# Substitutions at an antibody interface with a Cro/CI family regulator

The site on this Cro/CI family transcriptional regulator from Acinetobacter poses a mixed chemical problem. A cluster of acidic side chains lies beside aromatic and aliphatic groups and a loop of mostly polar or small residues. A binder has to cover nonpolar surface while compensating any charged group that it pulls away from water.

Target sequence: MSSKFVTYFRGLDPDEKRALAEKCKTSVRYLTKQATLINTGKEASLFKPSICTAIEVFSSGEITRKELRPDDWSDIWLELVKS

Starting antibody Fv: VH: QITLKESGPTLVKPTQTLTLTCTVSGFSVTFMYIHWIRQPPGKALEWLGVIGFKDGKIYNAAFMSRLTITKDNSKNQVVLTMNNMDPVDTATYYCARSFALLKPLSYWGQGTLVTVSS VL: DIQMTQSPSSLSASVGDRVTITCKASQDISKNLAWYQQKPGKAPKLLIYDSSTRKTGVPDRFSGSGYGTDFTFTISSLQPEDIATYFCQQYGPAPRTFGQGTKLEIK

Backbone model:
Amino acid sequence: MSSKFVTYFRGLDPDEKRALAEKCKTSVRYLTKQATLINTGKEASLFKPSICTAIEVFSSGEITRKELRPDDWSDIWLELVKS
Amino acid sequence: QITLKESGPTLVKPTQTLTLTCTVSGFSVTFMYIHWIRQPPGKALEWLGVIGFKDGKIYNAAFMSRLTITKDNSKNQVVLTMNNMDPVDTATYYCARSFALLKPLSYWGQGTLVTVSS
Amino acid sequence: DIQMTQSPSSLSASVGDRVTITCKASQDISKNLAWYQQKPGKAPKLLIYDSSTRKTGVPDRFSGSGYGTDFTFTISSLQPEDIATYFCQQYGPAPRTFGQGTKLEIK
């Protein structure tokens, strides 16, 4: 899980966090918990693929699906695999 | 929490180059769009331009021949450079952020008055 | 460039009055419109964005509506601290453009 997400998420205001949670179809509480777990060095649950995609779109590509799921993105998003 | 602050000279002579720095806190310029806006005394606000991701820039066509916006992610700063200043460029200059290109200017700096005169 | 025509340019009202300000865009901007409050010597403060969404922390008396080209900003019951200039901004097509502002005074 990327510390880049933590920096990004912590820089959002309450309106922006709510908009991200809506795009992800989850809660601000869930995203905040994940950011806290990552920031304290504890392993958070992986974001499911739909949330990873939502984060990438919402962040205009600065937070990528690859970096949110570094170990298995190539199994999920075959269109991102390059020769 | 989330803050922006403009800094630079308050008096500039005609033909000189203006350089203003926007220093931010509470977020990283890496993940936000930073806009420059000015307000001439007694007139409407004017949008100058924006810098965003991958150093993507959009300038107002009215200013683009003399305008440069750059950012330094490590210093959490955005720099405005405007060449060939004229007395009509006297204005309060603001930096402001949006979290996306098609979103409002959610936080503004306090502004800095720049006077252009001999 | 999209011209934002704001009216009225100034307005005088009593505490408790309902205040209405309008902005008209020269082209369709969907809901990409914000309303700001600016007090003398201060930075603009975002009140309403995406036409009708109130920023967190903004009092309920402030509201907005509209879509396309015609937009309305309303203060339902004017308070003494609402003395300010109010202006709209479109953020659809670049360059972003602003209404000229409405100076609001208390009678």

All structures and binding effects described here are computed, not measured. Residues are numbered sequentially along each chain, rather than by an antibody scheme.

In the starting model, heavy-chain R97 and Y107 and light-chain Y49, K55 and T56 meet the target's acidic cluster of D13, D15 and E16. Heavy-chain F31, F53 and F99 cover neighbouring surface, including target Y8, F58 and the loop from S60 to I63. Each variant is made from the parent sequence, the best design so far, and compared with it.

## 1. Heavy-chain F99W

Predicted binding by the F99W variant trails that of the parent sequence. In CDR-H3, F99 rests against target E16 and F58. Tryptophan keeps these contacts and adds a backbone hydrogen bond to target Y8, but elsewhere heavy-chain F31 and F53 lose some packing on the target loop as other residues form hydrogen bonds to it. The larger ring may shift the interface at a cost that the new bonds do not repay.

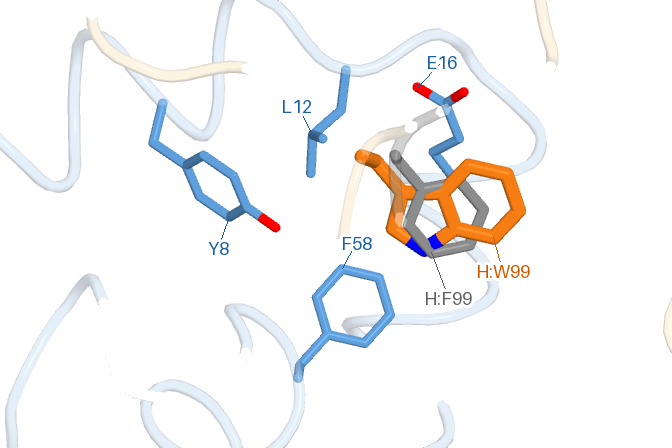
Heavy-chain F99W, with the old side chain in gray, the new one in orange, and target Y8, L12, E16 and F58 in blue. Only one of the repeated predictions is pictured each time, with dashes for its possible hydrogen bonds; the description keeps to bonds found in a majority of the models.

## 2. Heavy-chain F31E

For the F31E variant, computed affinity falls relative to the parent sequence. This CDR-H1 phenylalanine spans target K4, T7, Y8, E62 and I63. Glutamate retains only K4, T7 and Y8, although heavy-chain M32 gains packing nearby. A carboxylate is likely a poor replacement for a broad nonpolar ring, especially near acidic target E62.

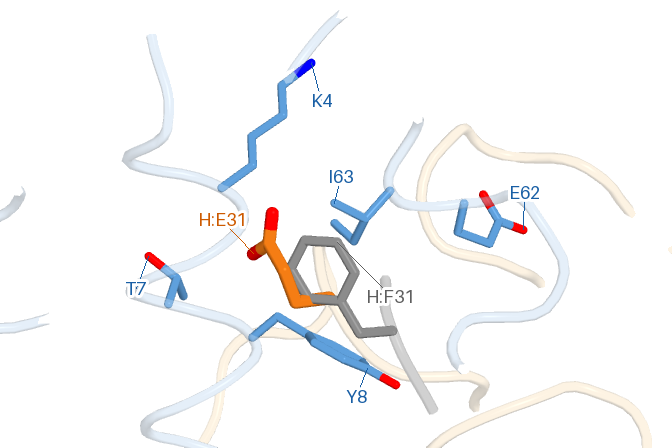
Heavy-chain F31E beside target K4, T7, Y8, E62 and I63.

## 3. Heavy-chain T30I/S106R

The T30I/S106R variant is predicted to bind less strongly than the parent sequence. CDR-H1 position 30 only grazes target E62 with either side chain. In CDR-H3, arginine replaces a marginally engaged serine and forms salt bridges with target D13, D15 and E16. However, light-chain Y49 loses its hold on target D15, and light-chain K55 its bridge to target D13. Arginine may be displacing existing partners, though its effect is not separated from that of T30I.

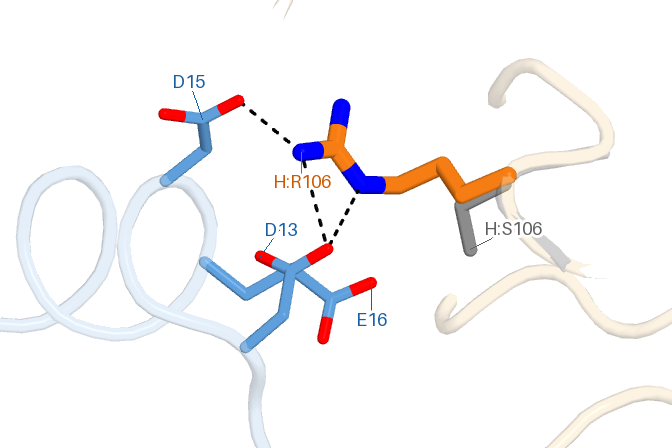
Heavy-chain S106R with target D13, D15 and E16.

## 4. Heavy-chain F31L with light-chain R54T

Modelled binding by the F31L/R54T variant falls short of that of the parent sequence. Leucine, like glutamate before it, touches target K4, T7 and Y8 but misses E62 and I63, which suggests that reach matters here as well as hydrophobicity. The CDR-L2 substitution removes a glancing contact with target D15 and a positive charge, so either change could contribute.

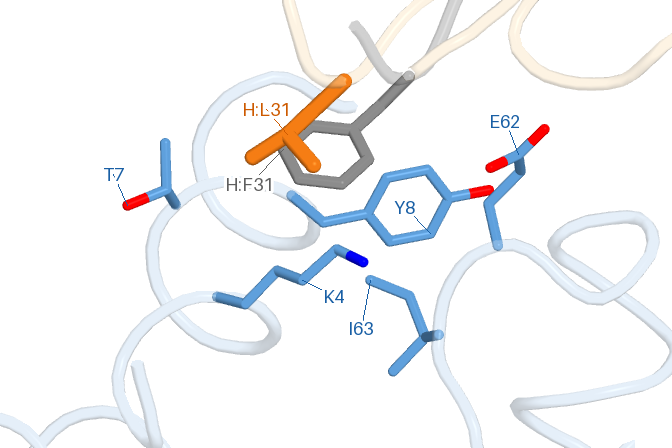
Heavy-chain F31L beside target K4, T7, Y8, E62 and I63.

## 5. Heavy-chain K103S/Y107H

For the K103S/Y107H variant, predicted affinity rises above that of the parent sequence. Both positions lie in CDR-H3. Position 103 makes no lasting target contact before or after, while histidine keeps the tyrosine's packing against target D13 without its hydrogen bond. Heavy-chain M32 settles onto target Y8, G11 and L12, as heavy-chain F31 and F53 give up some loop contacts. These exchanges do not clearly explain the gain, and neither substitution can be credited alone. Both are carried forward.

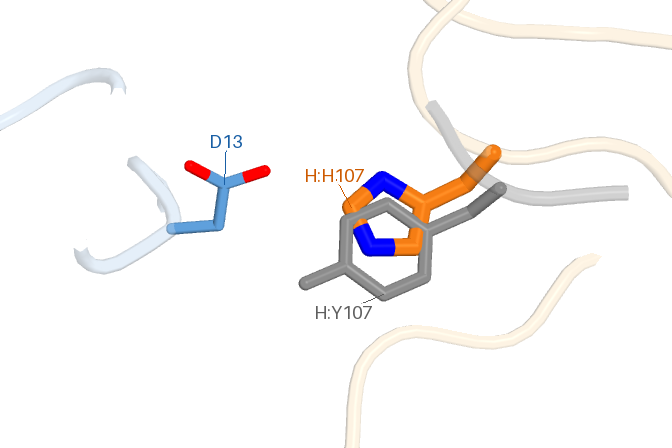
Heavy-chain Y107H next to target D13.

## 6. Heavy-chain G56E/S106R

The G56E/S106R variant is expected to bind far less strongly than the new parent sequence. In that parent, G56 in CDR-H2 has no stable target contact, while S106 now hydrogen-bonds to target E16. The variant cannot be placed reliably on the target, so its contacts are unknown and the loss cannot be assigned from this pair alone.

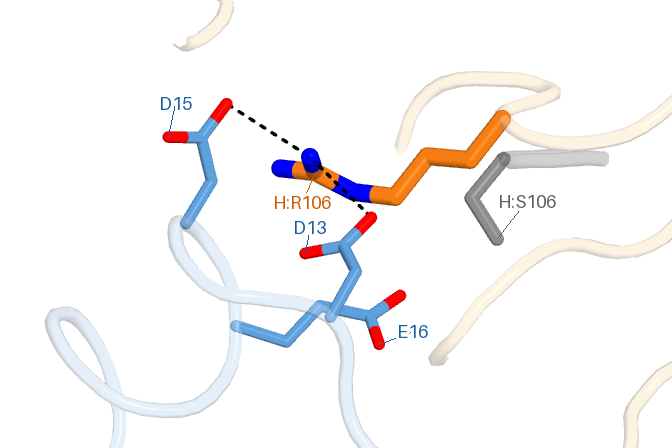
Heavy-chain S106R near target D13, D15 and E16.

## 7. Light-chain K55R

Computed binding by the K55R variant lags behind that of the parent sequence. The CDR-L2 lysine forms salt bridges with target D13 and D15 and lies against D15. Arginine keeps only the bridge to D13. Since the charge is unchanged, the likely difference is geometry: lysine's compact ammonium group may fit between these carboxylates better than a flat guanidinium group.

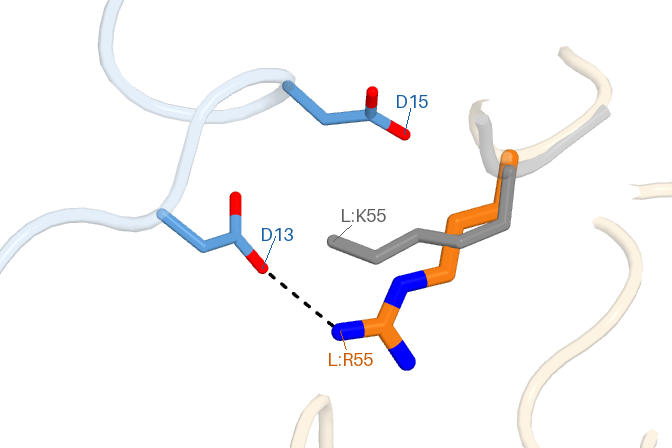
Light-chain K55R with target D13 and D15.

## 8. Heavy-chain S106R

With S106R alone, predicted affinity drops far below that of the parent sequence. The hydroxyl that bonds to target E16 is gone, and no dependable model of the complex emerges. This substitution is therefore enough for a large loss without G56E. A positive charge looks attractive beside an acidic cluster, but arginine may be too bulky to fit without disturbing its neighbours.

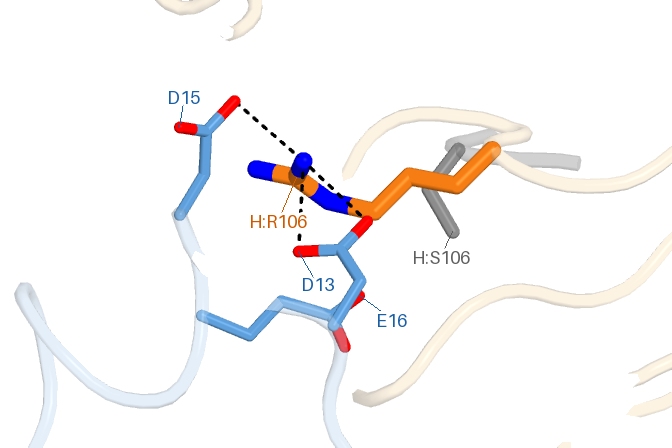
Heavy-chain S106R alongside target D13, D15 and E16.

## 9. Heavy-chain M32V/S106N

The M32V/S106N variant is predicted to bind more weakly than the parent sequence. In CDR-H1, the shorter valine loses the methionine's packing on target Y8, G11 and L12. Asparagine at 106 keeps a hydrogen bond to target E16 and adds another to D13. Lost packing may outweigh the added bond, or asparagine may itself fit poorly.

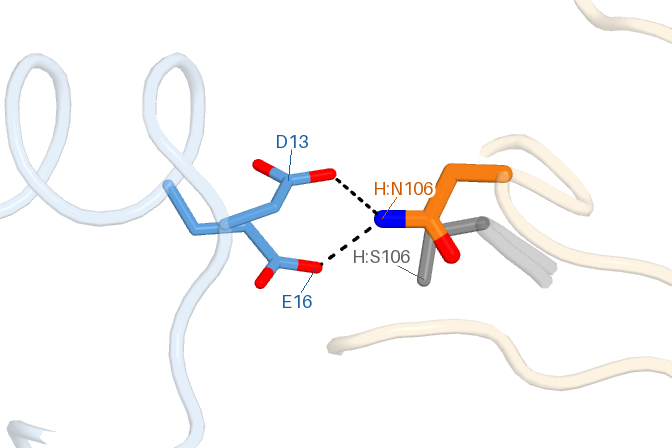
Heavy-chain S106N with target D13 and E16.

## 10. Heavy-chain R97L

Predicted binding by the R97L variant trails that of the parent sequence by a wide margin. At the base of CDR-H3, R97 forms a salt bridge with target E16, which leucine cannot make. The variant's position on the target is uncertain, but leaving that carboxylate without its countercharge is a plausible cause.

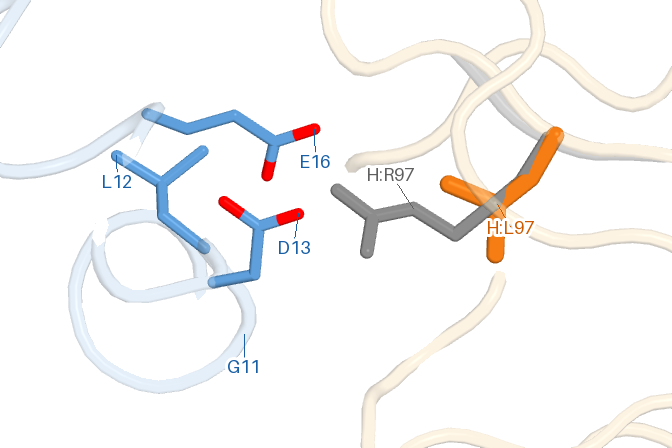
Heavy-chain R97L, with the variant laid onto the parent's pose, near target G11, L12, D13 and E16.

## 11. Heavy-chain S106T

For the S106T variant, computed affinity falls steeply relative to the parent sequence. Threonine preserves the hydrogen bond to target E16 and also packs against it. Elsewhere, heavy-chain H107 gains a hydrogen bond to target D13, while some packing on target Y8, D15 and I63 disappears. The contacts do not account for so large a loss, though the extra methyl group may crowd a tight position.

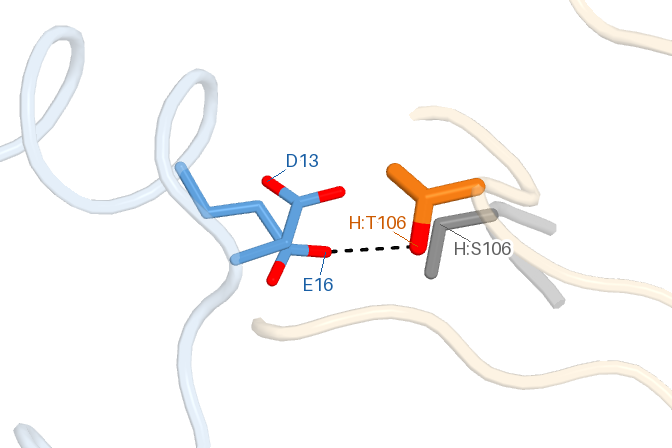
Heavy-chain S106T beside target D13 and E16.

## 12. Light-chain T56H

The T56H variant is expected to bind about as strongly as the parent sequence. Histidine at this CDR-L2 position retains the backbone hydrogen bond to target D15 but loses the threonine's side-chain bonds to target D15 and R18. Those bonds may contribute little overall, perhaps because water can replace them. The parent keeps T56.

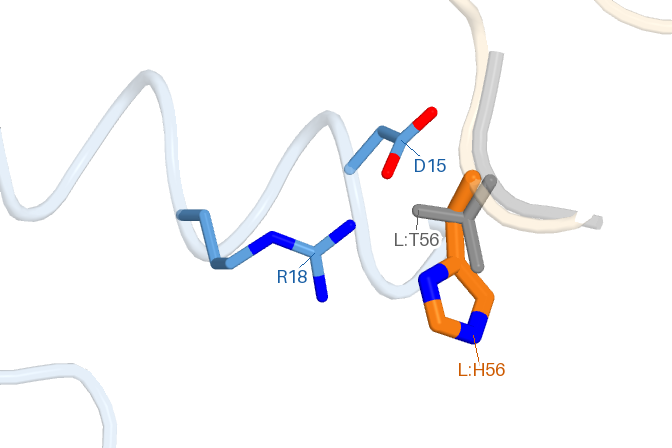
Light-chain T56H with target D15 and R18.

## 13. Heavy-chain R97Y

Modelled binding by the R97Y variant is far weaker than that of the parent sequence. Again the charge that pairs with target E16 is removed, and no trustworthy complex results. Neither an aliphatic side chain nor an aromatic hydrogen-bond donor stands in for arginine, which suggests that its charge and reach are what matter.

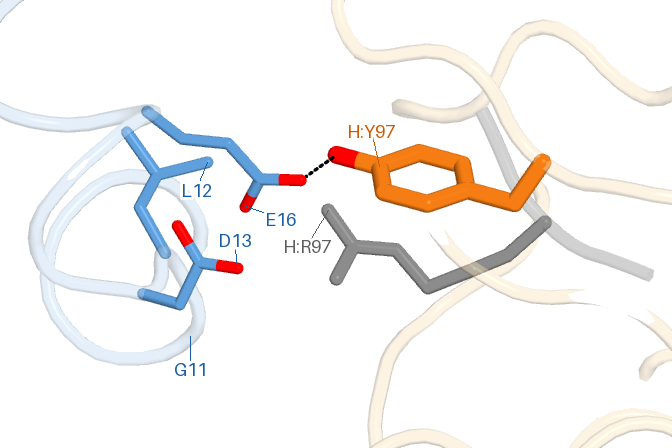
Heavy-chain R97Y near target G11, L12, D13 and E16.

## 14. Heavy-chain F53P

For the F53P variant, predicted affinity rises relative to the parent sequence. The CDR-H2 phenylalanine lies against target Y8, E62 and I63, whereas proline sits against S60 and E62. Heavy-chain F31 regains target E62 and I63, and heavy-chain Y33 moves its hydrogen bond from target E62 to S60, although some contacts with target Y8 and G11 lapse. The compact proline may leave room for F31 or stiffen CDR-H2 in a suitable shape. F53P is carried forward.

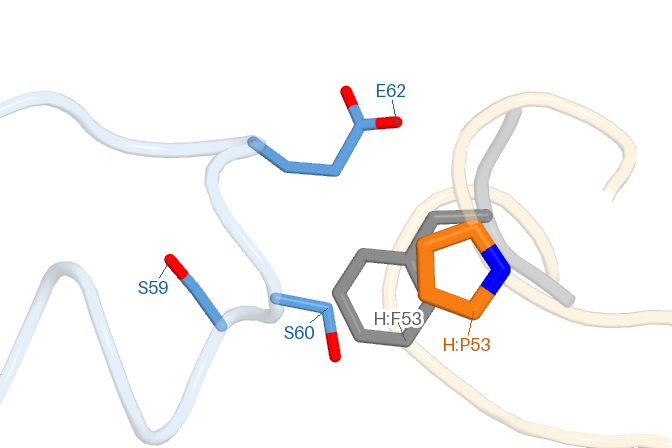
Heavy-chain F53P, with the old binder laid onto the new pose, beside target S59, S60 and E62.

## 15. Heavy-chain A100L

The A100L variant is predicted to bind more strongly than the parent sequence. Alanine at this CDR-H3 position has no persistent contact, but leucine reaches target F58 with the other contacts unchanged. The gain plausibly comes from burying more nonpolar surface without displacing a neighbour. A100L joins the parent sequence.

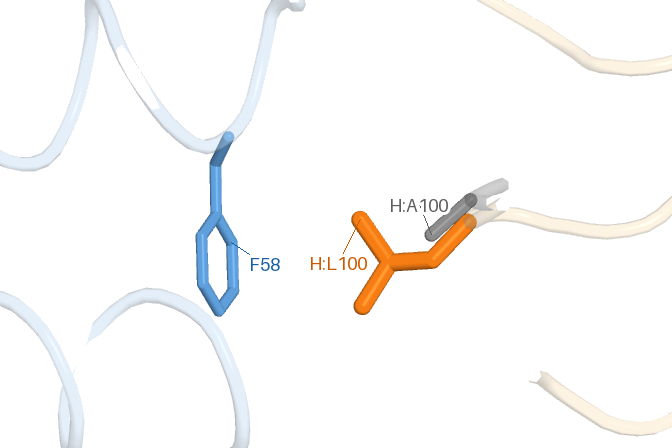
Heavy-chain A100L next to target F58.

## 16. Heavy-chain H107Y with light-chain T56D

Computed binding by the H107Y/T56D variant resembles that of the parent sequence. Tyrosine restores a hydrogen bond to target D13. Aspartate keeps the packing on target P14 and the backbone bond to D15, but loses the side-chain bonds to target D15 and R18 and brings a like charge close to D15. The effects may cancel, or both may be small. Neither substitution is kept.

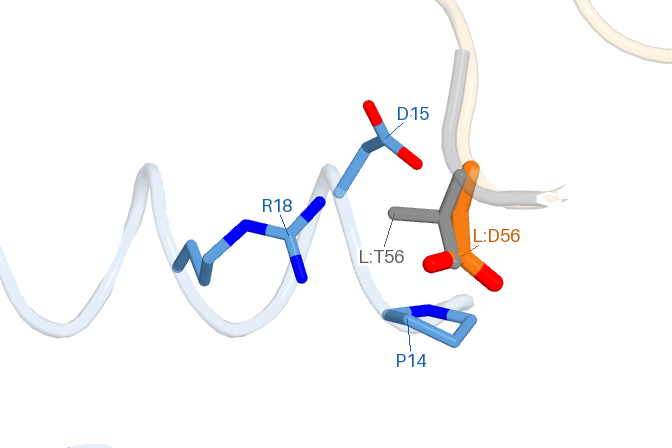
Light-chain T56D with target P14, D15 and R18.

## The resulting design

The best design carries heavy-chain F53P/A100L/K103S/Y107H with an unchanged light chain, and is predicted to bind far better than the starting antibody.

Final sequence: VH: QITLKESGPTLVKPTQTLTLTCTVSGFSVTFMYIHWIRQPPGKALEWLGVIGPKDGKIYNAAFMSRLTITKDNSKNQVVLTMNNMDPVDTATYYCARSFLLLSPLSHWGQGTLVTVSS VL: DIQMTQSPSSLSASVGDRVTITCKASQDISKNLAWYQQKPGKAPKLLIYDSSTRKTGVPDRFSGSGYGTDFTFTISSLQPEDIATYFCQQYGPAPRTFGQGTKLEIK

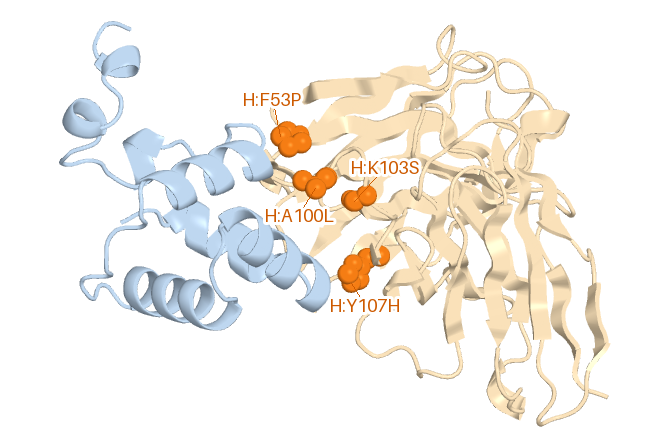
The whole final complex, with the target in pale blue, the binder in pale orange, and side chains that differ from the start as orange spheres.

## What this target wants from a binder

At the acidic cluster, the predictions favor precisely placed positive charges: arginine at heavy-chain 97 for target E16, and lysine at light-chain 55 for target D13 and D15. Heavy-chain 106 is best served by a small hydrogen-bonding serine, since every variant with a larger residue there fares worse. Heavy-chain S103 and H107 are favored as a pair, while light-chain 56, which bonds to the target partly through its backbone, appears more tolerant.

Across the rest of the site, the predictions favor nonpolar side chains of matching size. On the heavy chain, these are a broad phenylalanine at 31, a compact proline at 53, and phenylalanine at 99 with leucine at 100 against target F58.

They argue against removing the charge at heavy-chain 97, enlarging heavy-chain 99 or 106, giving up the ring at heavy-chain 31, or treating arginine as equivalent to lysine at light-chain 55. On this surface, a new salt bridge or hydrogen bond has to be weighed against the contacts it displaces.